Biochemist: The target is a flavin reductase like domain-containing protein from Rubrobacteraceae.

Target sequence: MEEQTRSEILKTIPYGFYITGVVGSDGEANGFTTCWVSQVSFEPQQVVIAVRKDQHTHDLIEQGGVFSLNFLDTDQEDLARKFTQPLQPENGTLAGSPYSTGETGAPLFDEAFANLECQVVGKLEAGDHTVFLGEVAAANLGRPADILTDLDTPMEYGG

Starting minibinder: GVDFSFFFKGADNDRVFALFRLARQYAKQYMRDNGYDPDSEDGRKLVRKVLHFLKYLLRKDPNADSDEVMRKVREAAKEQYRKLIAQ

Computed backbone of the complex, before any changes:
């Protein structure tokens, strides 16, 4: 009863959907759907992301010290669903999703309506996740759009 | 360990995703059929309201009959459209 009540309350926290792009020290590019994201500073502009410790992408962030956030619009729930699965890196695409690179080397997915590139400047252990503090190094707004949120889809992460 | 899921517990996830796709498609097509741009700011807001209502219905009953859910979604879309054009 108490555990269910806590879980229900935690699921009320609203989240947007992103693809976090990562690149390891050996140049392996990959990506993973992320919703536990928040801005935490205006000056300098900084965000946090929480990434499960048992994910390959977690190890890539630790190795490479960078990540991108690729913003998904309200029509892109299928793309968000695709990146919840483990993906094998391929030259120039990840499961058919094309990407380019910018200042950090983290993949910037062509289909996203906006990208942020971040350098990791700190981290915090948070149980089964690591919180990475990222300082925004570059930003691109490709087109106007509304971000996909957990209220727009059956996808939920939390509780 | 805890197994976190991006889906409703106890639901057929493929069915639930299909309902969200159908709701998006219906709301957009209803606007187009009535000469209203679904990609406008207000059109996008209408679609979002319909999806939020669908999520509300499925949170109440994740296994609700799909035909009945979609009937309610279509009526909600029409109601939201009537409100939109009355502004």
């Amino acid at each position: 009863m108490e555990e269910q009540t806590r879980s229900e309350i935690l699921k009320t926290i609203p989240y947007g959907f992103y693809i976090t792009g990562v690149v390891g020290s050996d140049g392996e590019a990959n990506g993973f759907t992320t919703c536990w994201v928040s801005q935490v500073s205006f000056e300098p502009q900084q965000v946090v992301i929480a990434v499960r410790k048992d994910q390959h992408t977690h190890d890539l962030i630790e190795q490479g010290g960078v990540f991108s956030l690729n913003f998904l619009d309200t029509d892109q729930e299928d793309l968000a669903r695709k990146f919840t699965q483990p993906l094998q890196p391929e030259n120039g695409t990840l499961a058919g999703s094309p990407y380019s690179t910018g200042e950090t080397g983290a993949p910037l997915f062509d289909e996203a309506f906006a990208n942020l590139e971040c350098q990791v400047v700190g981290k915090l252990e948070a149980g089964d996740h690591t919180v990475f503090l990222g300082e925004v190094a570059a930003a691109n707004l490709g087109r106007p759009a509304d971000i996909l949120t957990d209220l727009d889809t059956p996808m939920e992460y939390g509780g | 360990g805890v197994d976190f899921s991006f889906f409703f517990k106890g639901a057929d996830n493929d069915r639930v995703f299909a309902l969200f796709r159908l709701a998006r498609q219906y709301a957009k097509q209803y606007m187009r059929d009535n000469g209203y741009d679904p990609d406008s700011e207000d059109g996008r807001k209408l679609v979002r309201k319909v999806l939020h209502f669908l999520k509300y219905l499925l949170r109440k009953d994740p296994n609700a009959d799909s035909d009945e859910v979609m009937r309610k979604v279509r009526e909600a879309a029409k109601e939201q459209y009537r409100k939109l054009i009355a502004q």

Structural biologist: The structures are computed, so every effect on binding is a prediction rather than a measurement.

Biochemist: Would the binder variant F17Y+K28M+L51Y bind less well than the starting design?

Structural biologist: Yes, it is predicted to bind less well. Originally, binder F17 rests against target E77, R81, P154 and M155, K28 pairs with target D75, and L51 touches target D152. The variant cannot be placed reliably, and no one swap can be blamed.

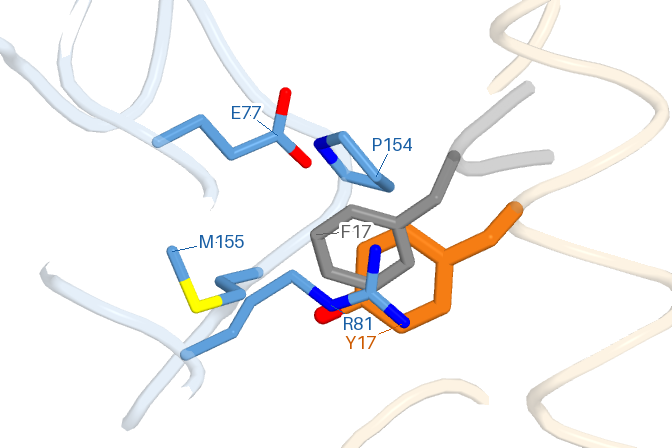
F17Y with target E77, R81, P154 and M155, showing the old side chain in gray, the new in orange and target residues in blue. Dashes in these pictures mark polar contacts in a single prediction; the text counts only contacts that most of the models share.

Biochemist: Is the S5D variant a stronger binder?

Structural biologist: No, it is predicted to be about equivalent. In the binder's loop, S5 only grazes target E156 and Y157, and aspartate makes no lasting contact. The serine stays.

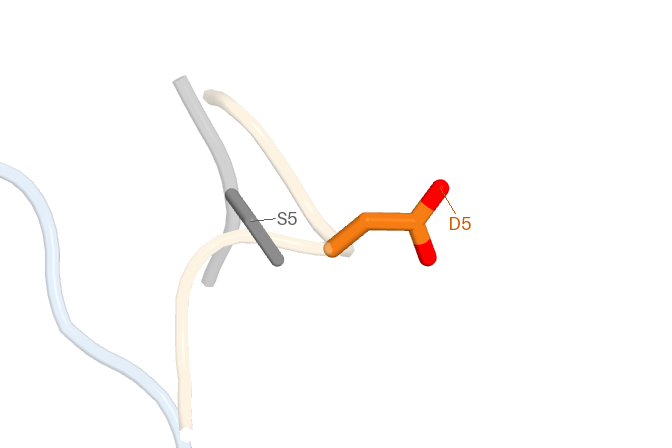
S5D, with no target residue close enough to draw.

Biochemist: Is F20D+R24H+R44K an improvement or a regression?

Structural biologist: A large predicted regression, with no dependable bound structure. On the binder's first helix, F20 covers target D152, T153 and P154, while R24 pairs with target E77 and hydrogen-bonds to the target backbone at T74 and D152. On the second, R44 pairs with target D146. Aspartate near D152 may be repelled, though any of the swaps could contribute.

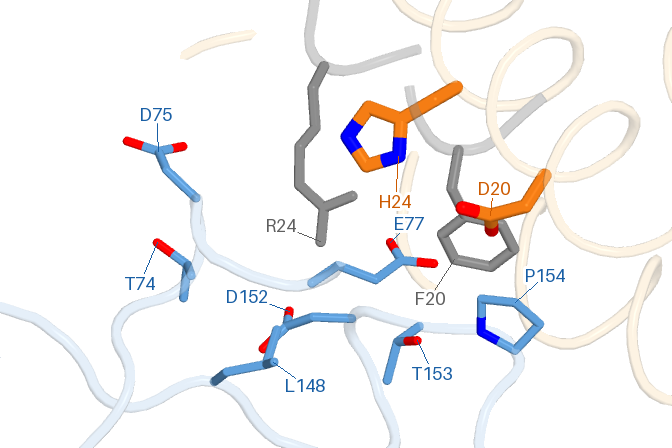
F20D and R24H with target T74, E77 and D152 to P154.

Biochemist: What happens to binding with F20L+R21N+H52N?

Structural biologist: It is expected to fall sharply, and no convincing complex emerges. Besides removing the F20 ring, this replaces R21, which forms a salt bridge with target D78, and H52, which touches target L151 and hydrogen-bonds to D152. Shorter side chains may not reach those partners.

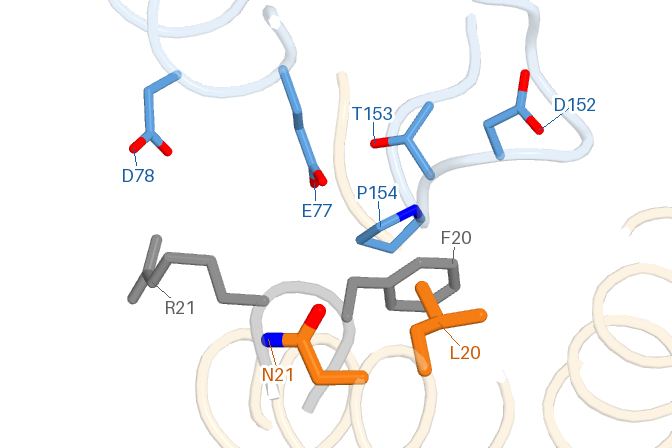
F20L and R21N with target E77, D78 and D152 to P154.

Biochemist: After F20M alone, does binding go down?

Structural biologist: Yes, predicted binding drops steeply, leaving the binder's placement uncertain. Methionine is hydrophobic but flexible, which suggests that target D152 to P154 needs the broad, flat face of a ring.

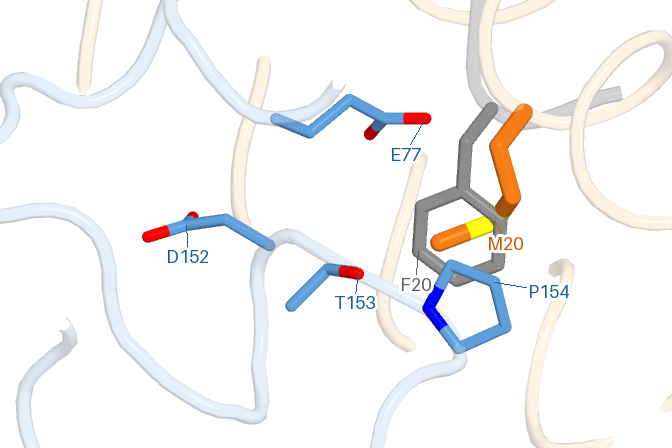
F20M with target E77, D152, T153 and P154.

Biochemist: Would D3K+F7Y+K9R disrupt binding?

Structural biologist: No, it enhances predicted binding and becomes the best design so far. In the binder's loop, F7 leans on target R81, whereas Y7 makes a backbone-to-backbone hydrogen bond with target E156. Position 3 stays out of steady contact, and position 9, previously free, puts arginine near the like-charged target K11.

Elsewhere, binder F4 gains packing against target D128 and H129, while binder D14 and K55 lose some contacts. The loop may settle more favorably, but no single swap can take the credit. All three carry forward.

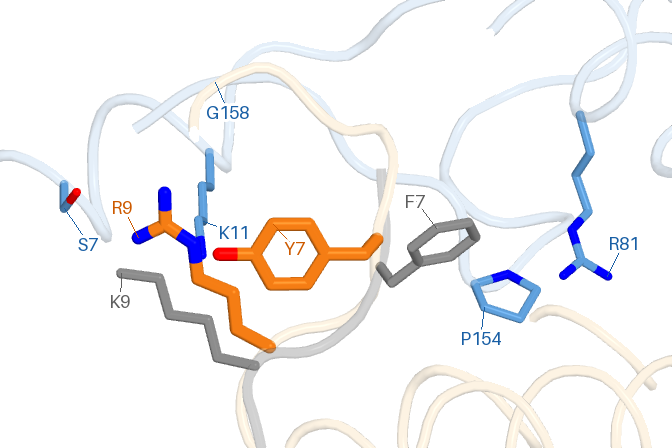
F7Y and K9R with target S7, K11, R81, P154 and G158.

Biochemist: Would F8G+R24M+R59K bind less well than that design?

Structural biologist: Yes, far less well in the prediction, which finds no trustworthy arrangement. Binder F8 lies against target P154 and E156, and binder R59 pairs with E156. Glycine removes the ring, and methionine cannot reproduce the polar bonds of R24, so several losses may add up.

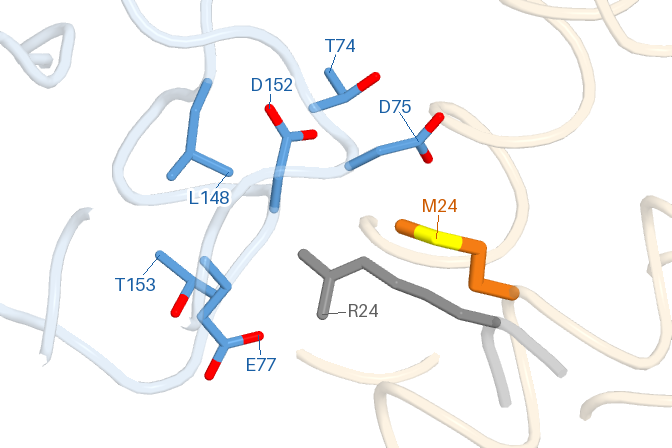
R24M with target T74, D75, E77 and D152.

Biochemist: Is F6L+F20K+K28R a stronger binder?

Structural biologist: No, it is predicted to be much weaker, with no clear way of docking. Binder F6 nestles among target F17, T33, C35, T84, M155 and Y157. Leucine may underfill that largely hydrophobic pocket, although losing F20 could be enough by itself. K28R keeps its positive charge.

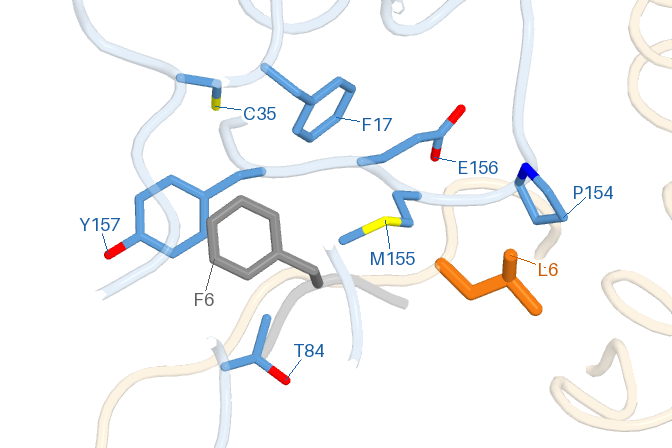
F6L overlaid on the earlier pose, with target F17, C35, T84, M155 and Y157.

Biochemist: Is F8V an improvement or a regression?

Structural biologist: A large regression in computed binding. Valine only brushes target P154 and E156, where phenylalanine packs, so it is probably too short. Binder K55 regains a hydrogen bond to the backbone of target M155, apparently without compensating.

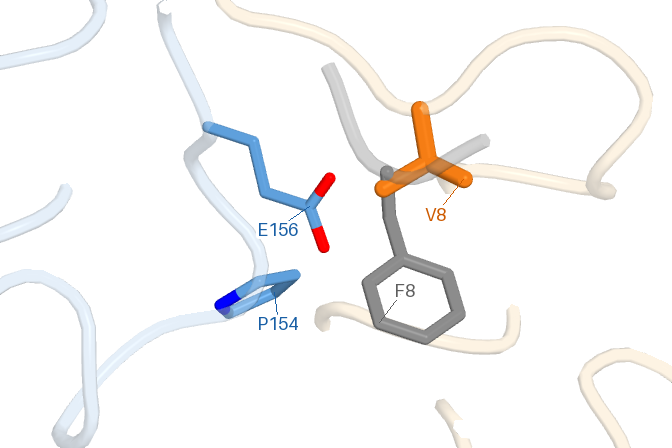
F8V with target P154 and E156.

Biochemist: What happens with F8L+R9G+K28E?

Structural biologist: Predicted binding falls a long way. The binder shifts, none of the new residues holds a contact, and F4 leaves target R52, D128 and H129. Losing the F8 ring and reversing the charge facing target D75 plausibly outweigh any relief from repulsion near target K11.

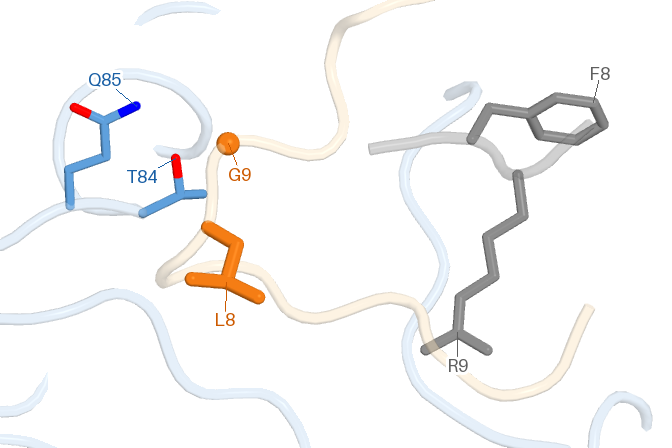
R9G and F8L with target T84 and Q85, the old binder overlaid on the new pose.

Biochemist: Does binding go down after S5I?

Structural biologist: Yes, modelled binding goes down sharply. Like serine, isoleucine scarcely meets target E156, so its own contacts don't explain this. Binder D14 regains a salt bridge with target R81, but F4 loses target D128 and H129, hinting that the branched side chain disturbs the loop.

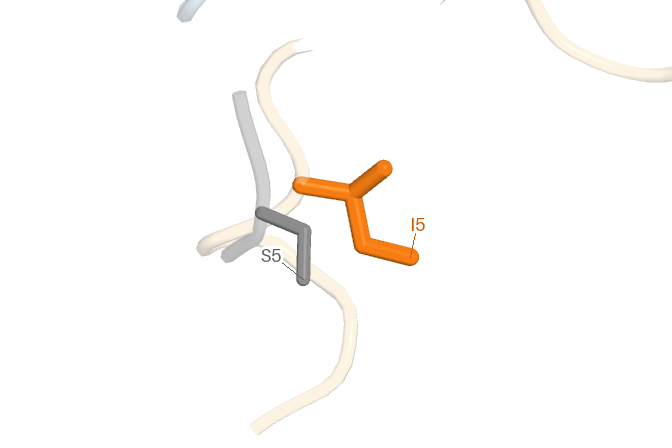
S5I, with no target residue close enough to draw.

Biochemist: Would F6K+F17A+R21Q disrupt binding?

Structural biologist: Yes, severe disruption is predicted, with no credible bound arrangement. Lysine would bring a charge into the pocket that F6 fills, alanine removes the ring against target P154 and M155, and glutamine cannot form the salt bridge with target D78. Their effects can't be separated.

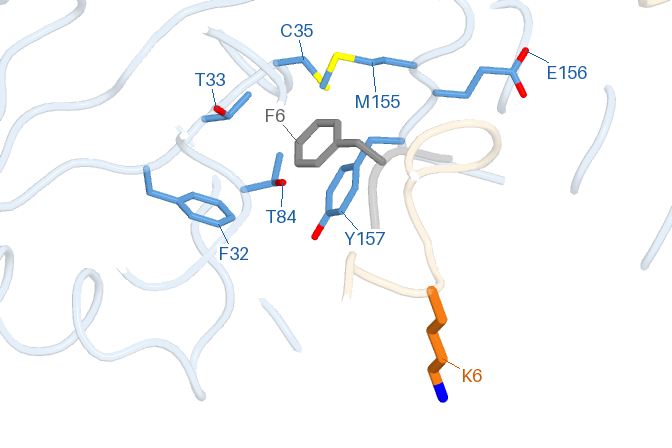
F6K overlaid on the earlier pose, with target T33, C35, T84, M155 and Y157.

Biochemist: Would F20L alone bind less well than the best design so far?

Structural biologist: Yes, it is expected to bind far less well, and its position is unresolved. Like methionine, leucine fails to replace the ring over target D152 to P154, again suggesting that shape matters beyond hydrophobicity.

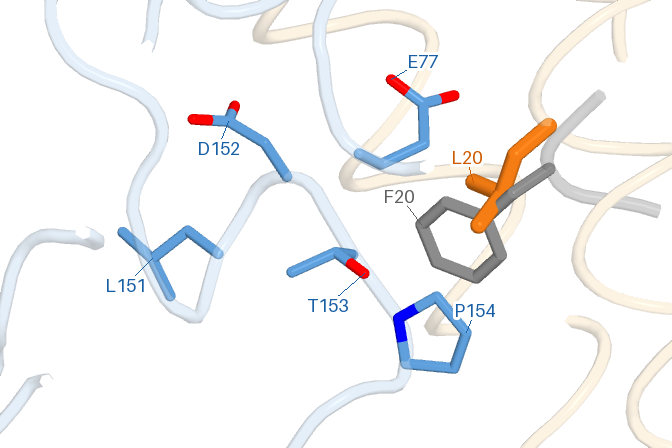
F20L with target E77 and L151 to P154.

Biochemist: Is the R48K variant a stronger binder?

Structural biologist: Yes, it is predicted to be stronger, and the swap joins the best design so far. On the second helix, lysine keeps arginine's salt bridge with target D152 and hydrogen bond to the backbone of target I147. It adds a hydrogen bond to target T74 and packing against T74, D146 and D152. The slimmer charged tip seems to fit this acidic site better.

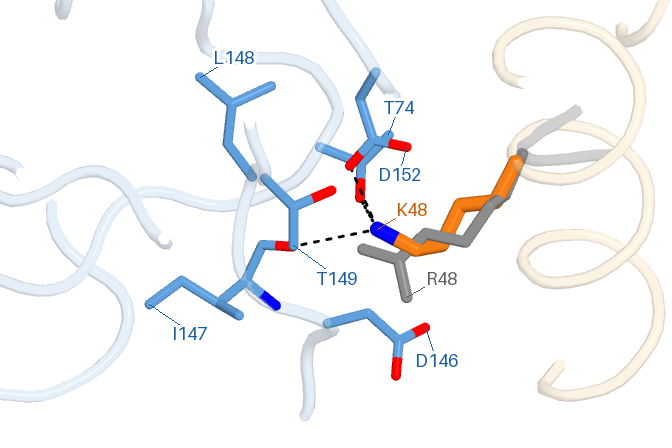
R48K with target T74, D146, I147 and D152.

Biochemist: Is V16N an improvement or a regression on that?

Structural biologist: A predicted regression. Both side chains touch target P154 from the first helix, but binder F8 loses its hold on that proline. Polar asparagine probably suits the nonpolar ring less well, despite new polar bonds from binder F6, Y7 and D14.

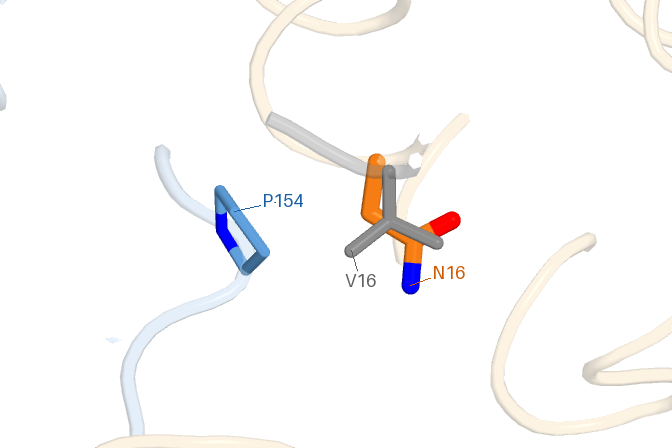
V16N with target P154.

Biochemist: What happens with S5D+V16N+K72L?

Structural biologist: Binding is expected to decline. Position 5 still skims target E156 and Y157, position 16 still touches target P154, and position 72, on the third helix, has no steady contact either way. Salt bridges gained elsewhere bring no rescue. V16N is the likeliest cause, given its effect alone.

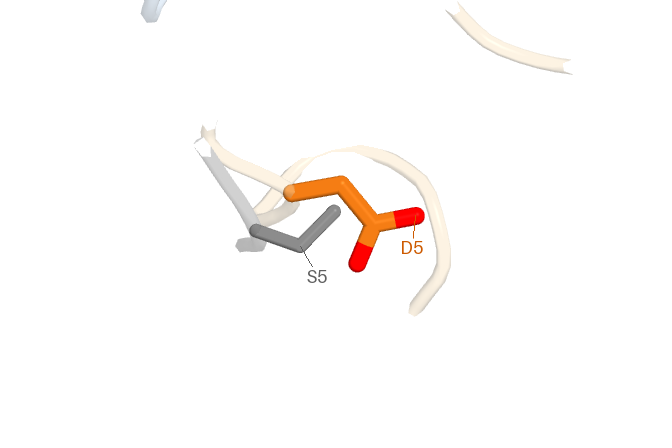
S5D, with no target residue near enough to show.

Biochemist: After L51K, does binding go down?

Structural biologist: Yes, computed binding drops greatly. Lysine keeps leucine's contact with target D152, and adds a salt bridge to target E77 and hydrogen bonds to the target backbone at T74 and D152. These are also the partners of binder R24, which loses its T74 bond and E77 packing. The two positive side chains may compete for one site.

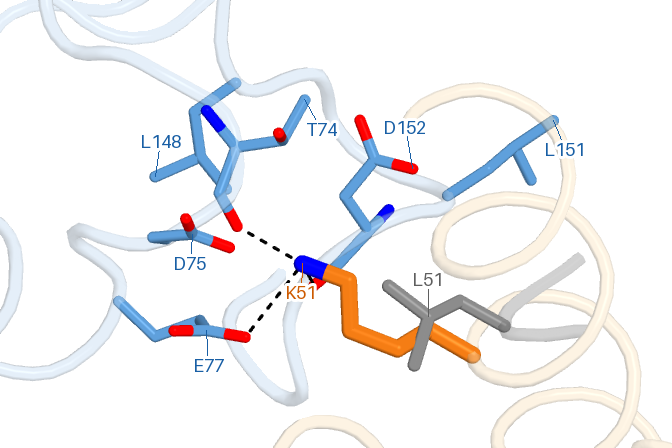
L51K with target T74, D75, E77 and D152.

Biochemist: Which design is best overall?

Structural biologist: The one carrying D3K+F7Y+K9R+R48K. Its interface is modelled with confidence, and it is predicted to bind far better than the start.

Final sequence: GVKFSFYFRGADNDRVFALFRLARQYAKQYMRDNGYDPDSEDGRKLVKKVLHFLKYLLRKDPNADSDEVMRKVREAAKEQYRKLIAQ

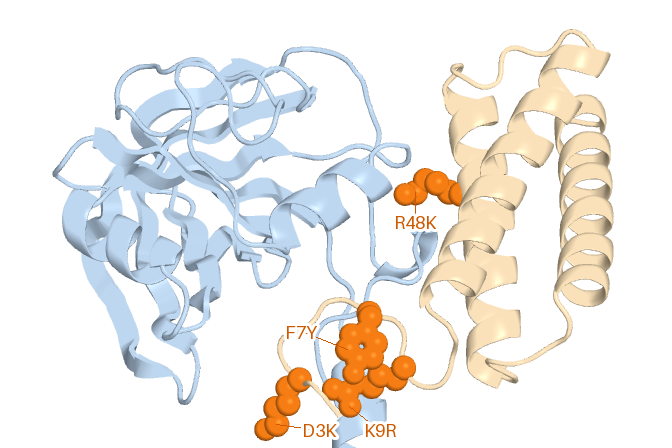
The final complex, with the target pale blue, the binder pale orange and the changed side chains as orange spheres.

Biochemist: What does this target want from a binder?

Structural biologist: The predictions favor an aromatic core: binder F6 in the pocket by target M155 and Y157, and binder F8, F17 and F20, with nonpolar V16, around target P154. They also favor a loop that lets F4 reach target D128 and H129.

Positive side chains surround that core. Binder R24, K28 and R44 meet target E77, D75 and D146 respectively, and binder K55 and R59 meet target E156. At binder position 48, facing target D152, lysine is preferred to arginine.

Single swaps give the clearest evidence on what to avoid: aliphatic replacements for F8 or F20, asparagine at 16, isoleucine at 5, and a lysine at 51 that may crowd R24.